# A minibinder against an anti-bacteriophage protein A/HamA C-terminal domain-containing protein

The target is a bacterial anti-bacteriophage protein A/HamA C-terminal domain-containing protein.

Target sequence: MNDVVERKIGESIILEIHSLSDELKDKIKEQLVEICHGEYALVSGFNYHSFDETVKELVNHRIPSDINRKVGVIGELLLNVLIREFTDIKIVSPFFNLEERNVKKGFDIIAVDPNKDLWIIESKAGELGKLKTSTEKVCERINTAKRDLYTRLNIHNSQLWLNAVNSVRSALDDTSEKNTIVNILNKKSNSCLSNDKNVILGGTVFCIFDSTIDSIELRKLYNSILSSNKFSKLKLIAIQKQTYQAIIDFLVTLV

Starting minibinder: GQEEQIQEVQKRLNEAAKEFMDLQSELNEEQAVDSDAEERDVDRFVELFMEGVMNVKEAMETDDPDAKQRYINRVREIIAEQLQIIQRLKENH

All structures and changes in binding described here are computed predictions, and none has been checked by experiment.

## The binder's loop and the helices beside it

The first candidate carries the binder mutation Gln31Arg, and no effect on affinity is expected. In the starting design, which serves as the parent, this loop glutamine hydrogen-bonds to target Asn68 and Lys137 and rests against Arg141. Arginine gives up those bonds and only grazes Arg141. New contacts elsewhere, including a hydrogen bond from binder Asn28 to target Arg147, may compensate. The parent is retained.

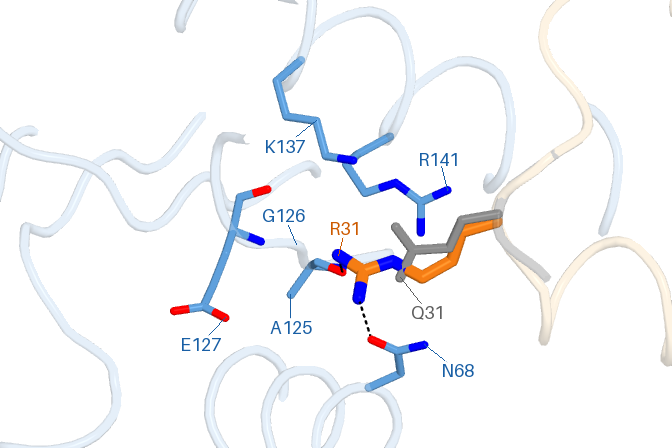
Gln31Arg, with the old side chain in gray, the new one in orange, and target residues including Asn68, Lys137 and Arg141 in blue. The close-ups each come from a single predicted structure, whose polar contacts are dashed; a bond that most other predictions lack is treated as absent in the text.

Predicted binding after Val46Tyr is much weaker. The valine, on binder helix 2, nestles against target Tyr150, Thr151 and Asn154, whereas the tyrosine variant cannot be placed reliably on the target. A site that fits a small branched side chain probably lacks room for a phenol ring.

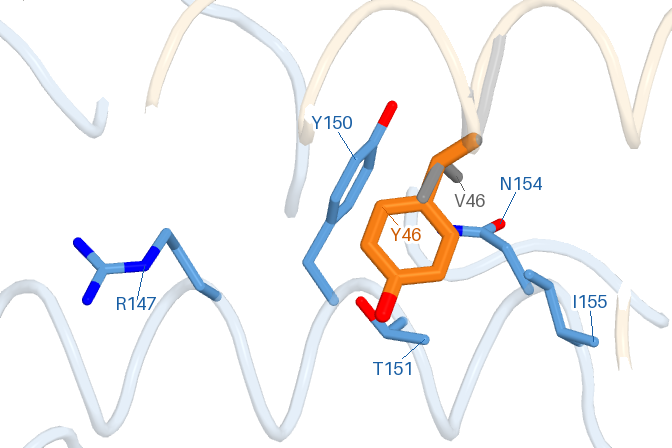
Val46Tyr, superimposed on the parent's pose, beside target Tyr150, Thr151 and Asn154.

The Met21Thr substitution is predicted to be neutral with respect to affinity. From binder helix 1, methionine lies across target Thr151, Arg152 and Ile155, while the shorter threonine just reaches Thr151 and Ile155. The lost packing appears dispensable, but the mutation offers no advantage and is not kept.

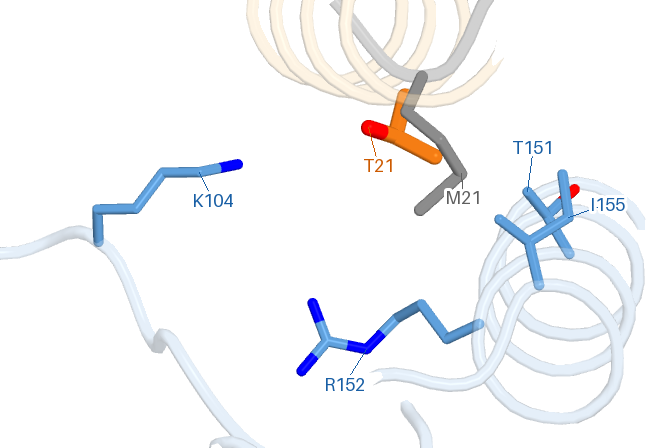
Met21Thr near target Thr151, Arg152 and Ile155.

No effect on affinity is expected from Phe45Ile/Phe49Ser. Both binder phenylalanines lean on target Ile155 in the parent. Ser49 still does, but Ile45 has no lasting contact, and binder Met21 loses touch with target Thr151. Neither aromatic ring seems essential, and the parent is unchanged.

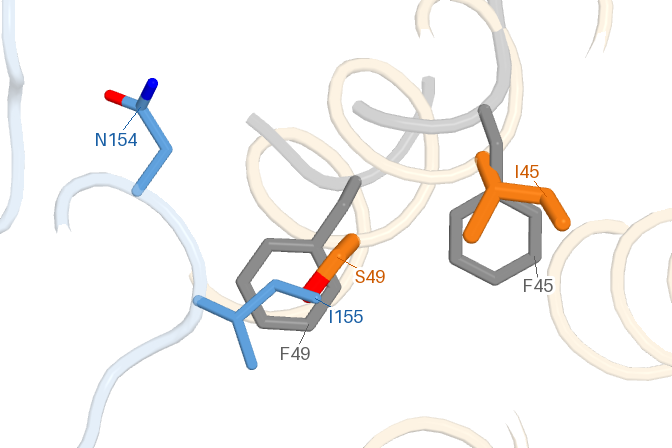
Phe45Ile/Phe49Ser beside target Asn154 and Ile155.

Binding after Met21Thr/Glu39Gln is computed to be much weaker. Binder Thr21 still meets target Ile155. Binder Glu39, however, forms salt bridges with target Lys146 and Arg147, and the uncharged glutamine exchanges them for a glancing contact with Asn143. Because Met21Thr alone is neutral, the lost charge is the likely cause, although the mutations may also interact.

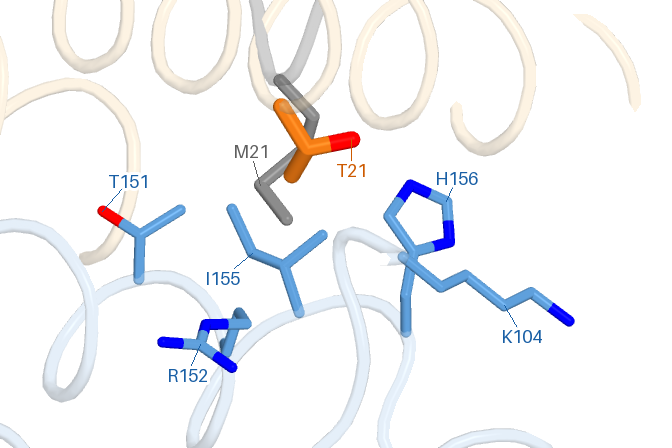
The Met21Thr mutation of this pair, near target Thr151, Arg152 and Ile155.

The Ser25Trp substitution greatly reduces predicted affinity. This helix 1 serine has no stable partner on the target. Tryptophan reaches target Arg69 and Lys105, but the binder shifts position. Although its Asn28 gains a backbone hydrogen bond with target Arg141, its Met21 leaves target Thr151 and its Gln31 loses the bonds to target Asn68 and Lys137. The bulky indole seems to make contact at the expense of the overall fit.

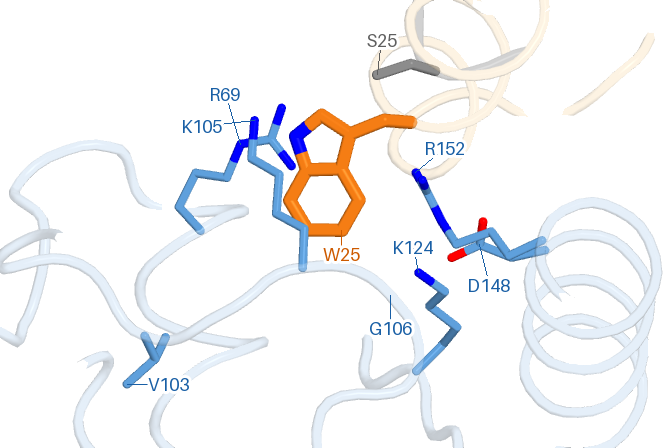
Ser25Trp among target residues including Arg69 and Lys105.

## Facing target Asn154, Ile155 and Lys230

The expected effect of Asp43Ile/Met50Leu on affinity is detrimental. Binder Asp43 forms a salt bridge with target Lys230, which isoleucine can touch but cannot neutralize. Binder Met50 spans target Asn154 and Leu193, while leucine reaches only Asn154. Either loss could be responsible, and new contacts from binder Met60 and Glu61 to target Arg169 and Asn186, respectively, apparently do not make up the difference.

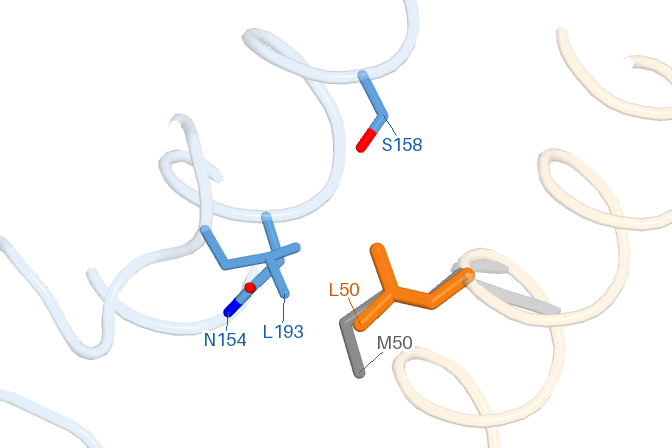
Met50Leu near target Asn154, Ser158 and Leu193, with the parent superimposed on the new pose.

Modelled binding after Val46Phe is much weaker. The valine's fit against target Tyr150, Thr151 and Asn154 again gives way to an uncertain placement of the binder. Phenylalanine lacks tyrosine's hydroxyl group yet also fares badly, which points to ring bulk as the shared problem.

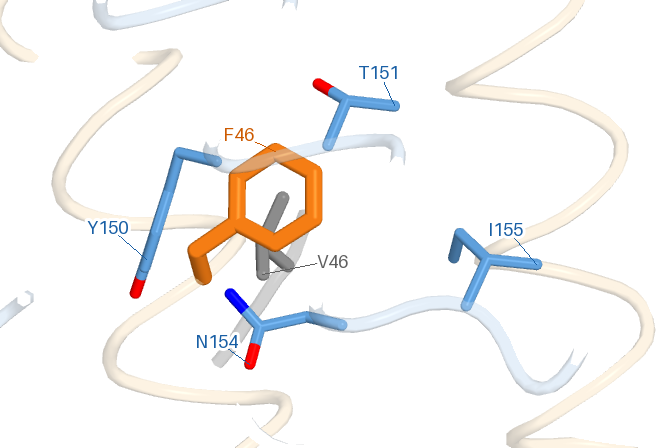
Val46Phe beside target Tyr150, Thr151, Asn154 and Ile155.

The Ala17Trp substitution sharply lowers predicted affinity. Alanine on binder helix 1 only brushes target Ile155, and with tryptophan no dependable model of the complex emerges. A light contact need not mean that there is space to fill: the gap here may be too narrow for an indole. The starting design remains the parent.

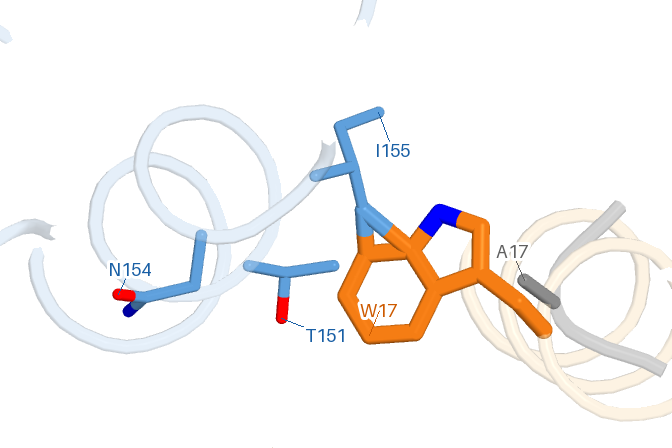
Ala17Trp near target Thr151, Asn154 and Ile155.

## Helix 2 from end to end

The predicted effect of Lys57Leu on affinity is beneficial. The binder's lysine makes no persistent contact, whereas leucine settles against target Leu162, Val165 and Asn186. Covering the nonpolar leucine and valine with a matching side chain plausibly explains the gain.

Contacts also change elsewhere. Binder Asn14 hydrogen-bonds to target Gln159, and binder Val53 and Met21 meet target Ser158 and His156, respectively. Binder Phe20 leaves target Thr151, and binder Gln31 loses its bond to target Asn68. This candidate becomes the parent.

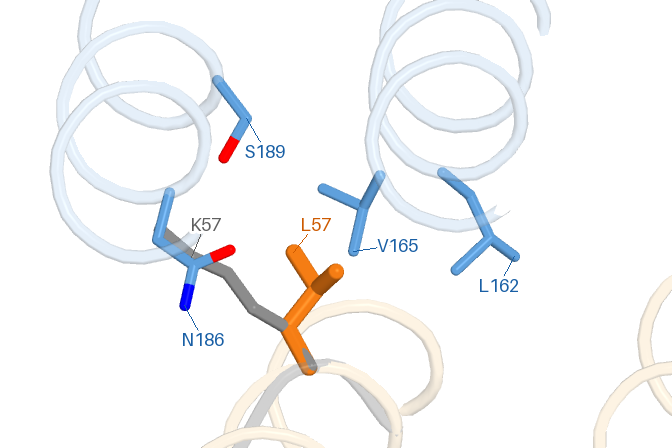
Lys57Leu near target Leu162, Val165 and Asn186, with the previous binder superimposed on the new pose.

Binding after Glu39Trp/Val46His is predicted to be much weaker than that of the new parent. The pair removes both the carboxylate that engages target Lys146 and Arg147 and the valine seated against target Tyr150, Thr151 and Asn154. No convincing bound arrangement is found. Earlier candidates suggest that both binder positions are sensitive, but their contributions cannot be separated here.

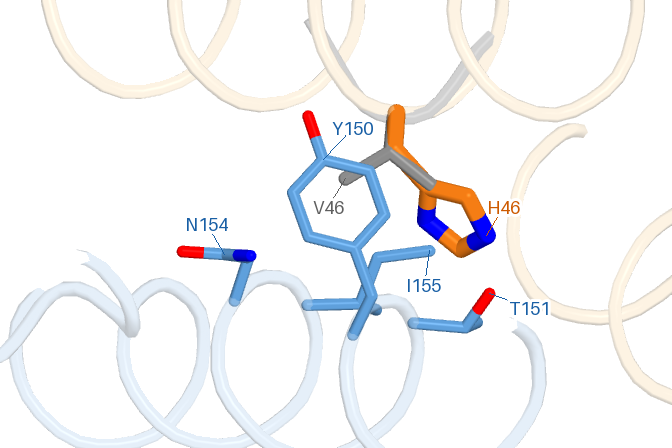
Val46His, overlaid on the parent's pose, beside target Tyr150, Thr151 and Asn154.

## Around target Gln159

The Ala17Lys/Phe45Leu double substitution reduces computed affinity. Binder Ala17 lightly touches target Ile155 and Gln159, and lysine lies against the former and hydrogen-bonds to the latter. Meanwhile, binder Asn14 and Phe49 lose their own contacts with Gln159, and Leu45 lacks the phenylalanine's contact with Ile155. Lysine may be displacing better-placed neighbours, though neither mutation is tested alone. The pair is not kept.

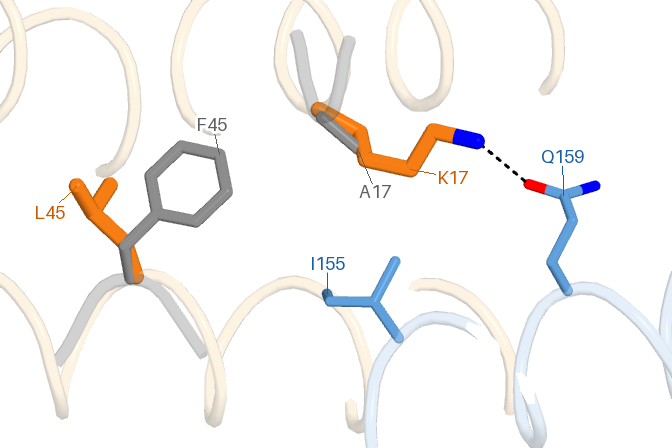
Ala17Lys/Phe45Leu beside target Ile155 and Gln159.

For Gln10Lys/Phe49Tyr, no effect on affinity is expected. At binder position 10, lysine stays in contact with target Leu162 and Asn166, but the hydrogen bond moves from Asn166 to Asn163. At position 49, tyrosine keeps target Ile155 and Ser158 and releases Gln159. These exchanges, with a few adjustments elsewhere, appear to balance, and the Lys57Leu design remains the parent.

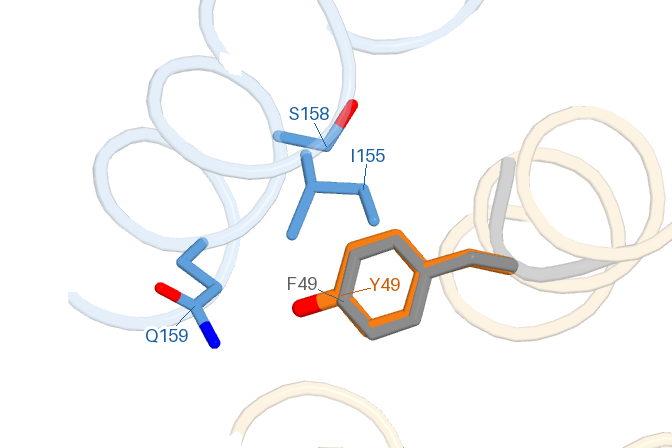
Phe49Tyr near target Ile155, Ser158 and Gln159.

## The edges of the interface

Predicted binding after Asp34Phe/Glu61Ala is much stronger. Binder Asp34 pairs with target Arg147 in the starting design, but in the current parent it merely skims target Lys132. Phenylalanine at this loop position lies against Arg147, where an aromatic ring could cover the arginine's aliphatic stem or form a cation–π interaction. On helix 2, Ala61 gives up the glutamate's hydrogen bond to target Asn186 and finds no other partner.

Binder Phe20, Met21 and Gln31 also gain packing against target Thr151, Arg152 and Asn68, respectively, while some contacts disappear, including that of binder Val33 with Arg147. The new ring is an attractive explanation, but the result belongs to the pair, and both mutations are carried forward.

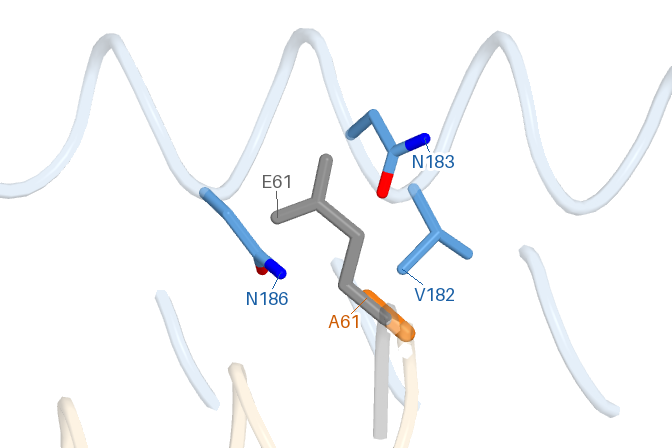
Glu61Ala near target Val182, Asn183 and Asn186.

## The whole interface

The best design of the series is Asp34Phe/Lys57Leu/Glu61Ala, which is predicted to bind far more strongly than the starting minibinder.

Final sequence: GQEEQIQEVQKRLNEAAKEFMDLQSELNEEQAVFSDAEERDVDRFVELFMEGVMNVLEAMATDDPDAKQRYINRVREIIAEQLQIIQRLKENH

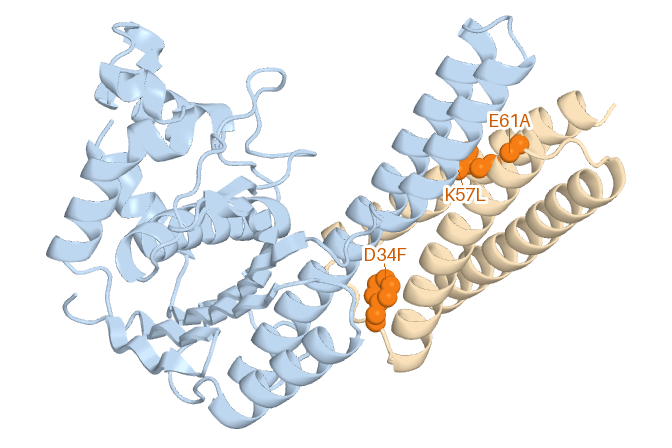
The final complex, with the target in pale blue, the binder in pale orange and the side chains of Asp34Phe/Lys57Leu/Glu61Ala as orange spheres.

The predictions favor a binder with compact side chains at the centre of the interface: valine at position 46, against target Tyr150, Thr151 and Asn154, and alanine at 17, beside target Ile155. They favor an acidic residue at 39, opposite target Lys146 and Arg147. Binder Asp43 and Met50, which reach target Lys230 and Leu193, respectively, are best retained together. Farther out, the preferred residues are a nonpolar leucine at 57, over target Leu162 and Val165, and phenylalanine at 34, against target Arg147, combined with alanine at 61.

Binder positions 10, 21, 31, 45 and 49 contact the target but tolerate at least some replacements. The changes to avoid, by these predictions, are aromatic rings at 46, tryptophan at 17 or 25, and loss of the negative charge at 39.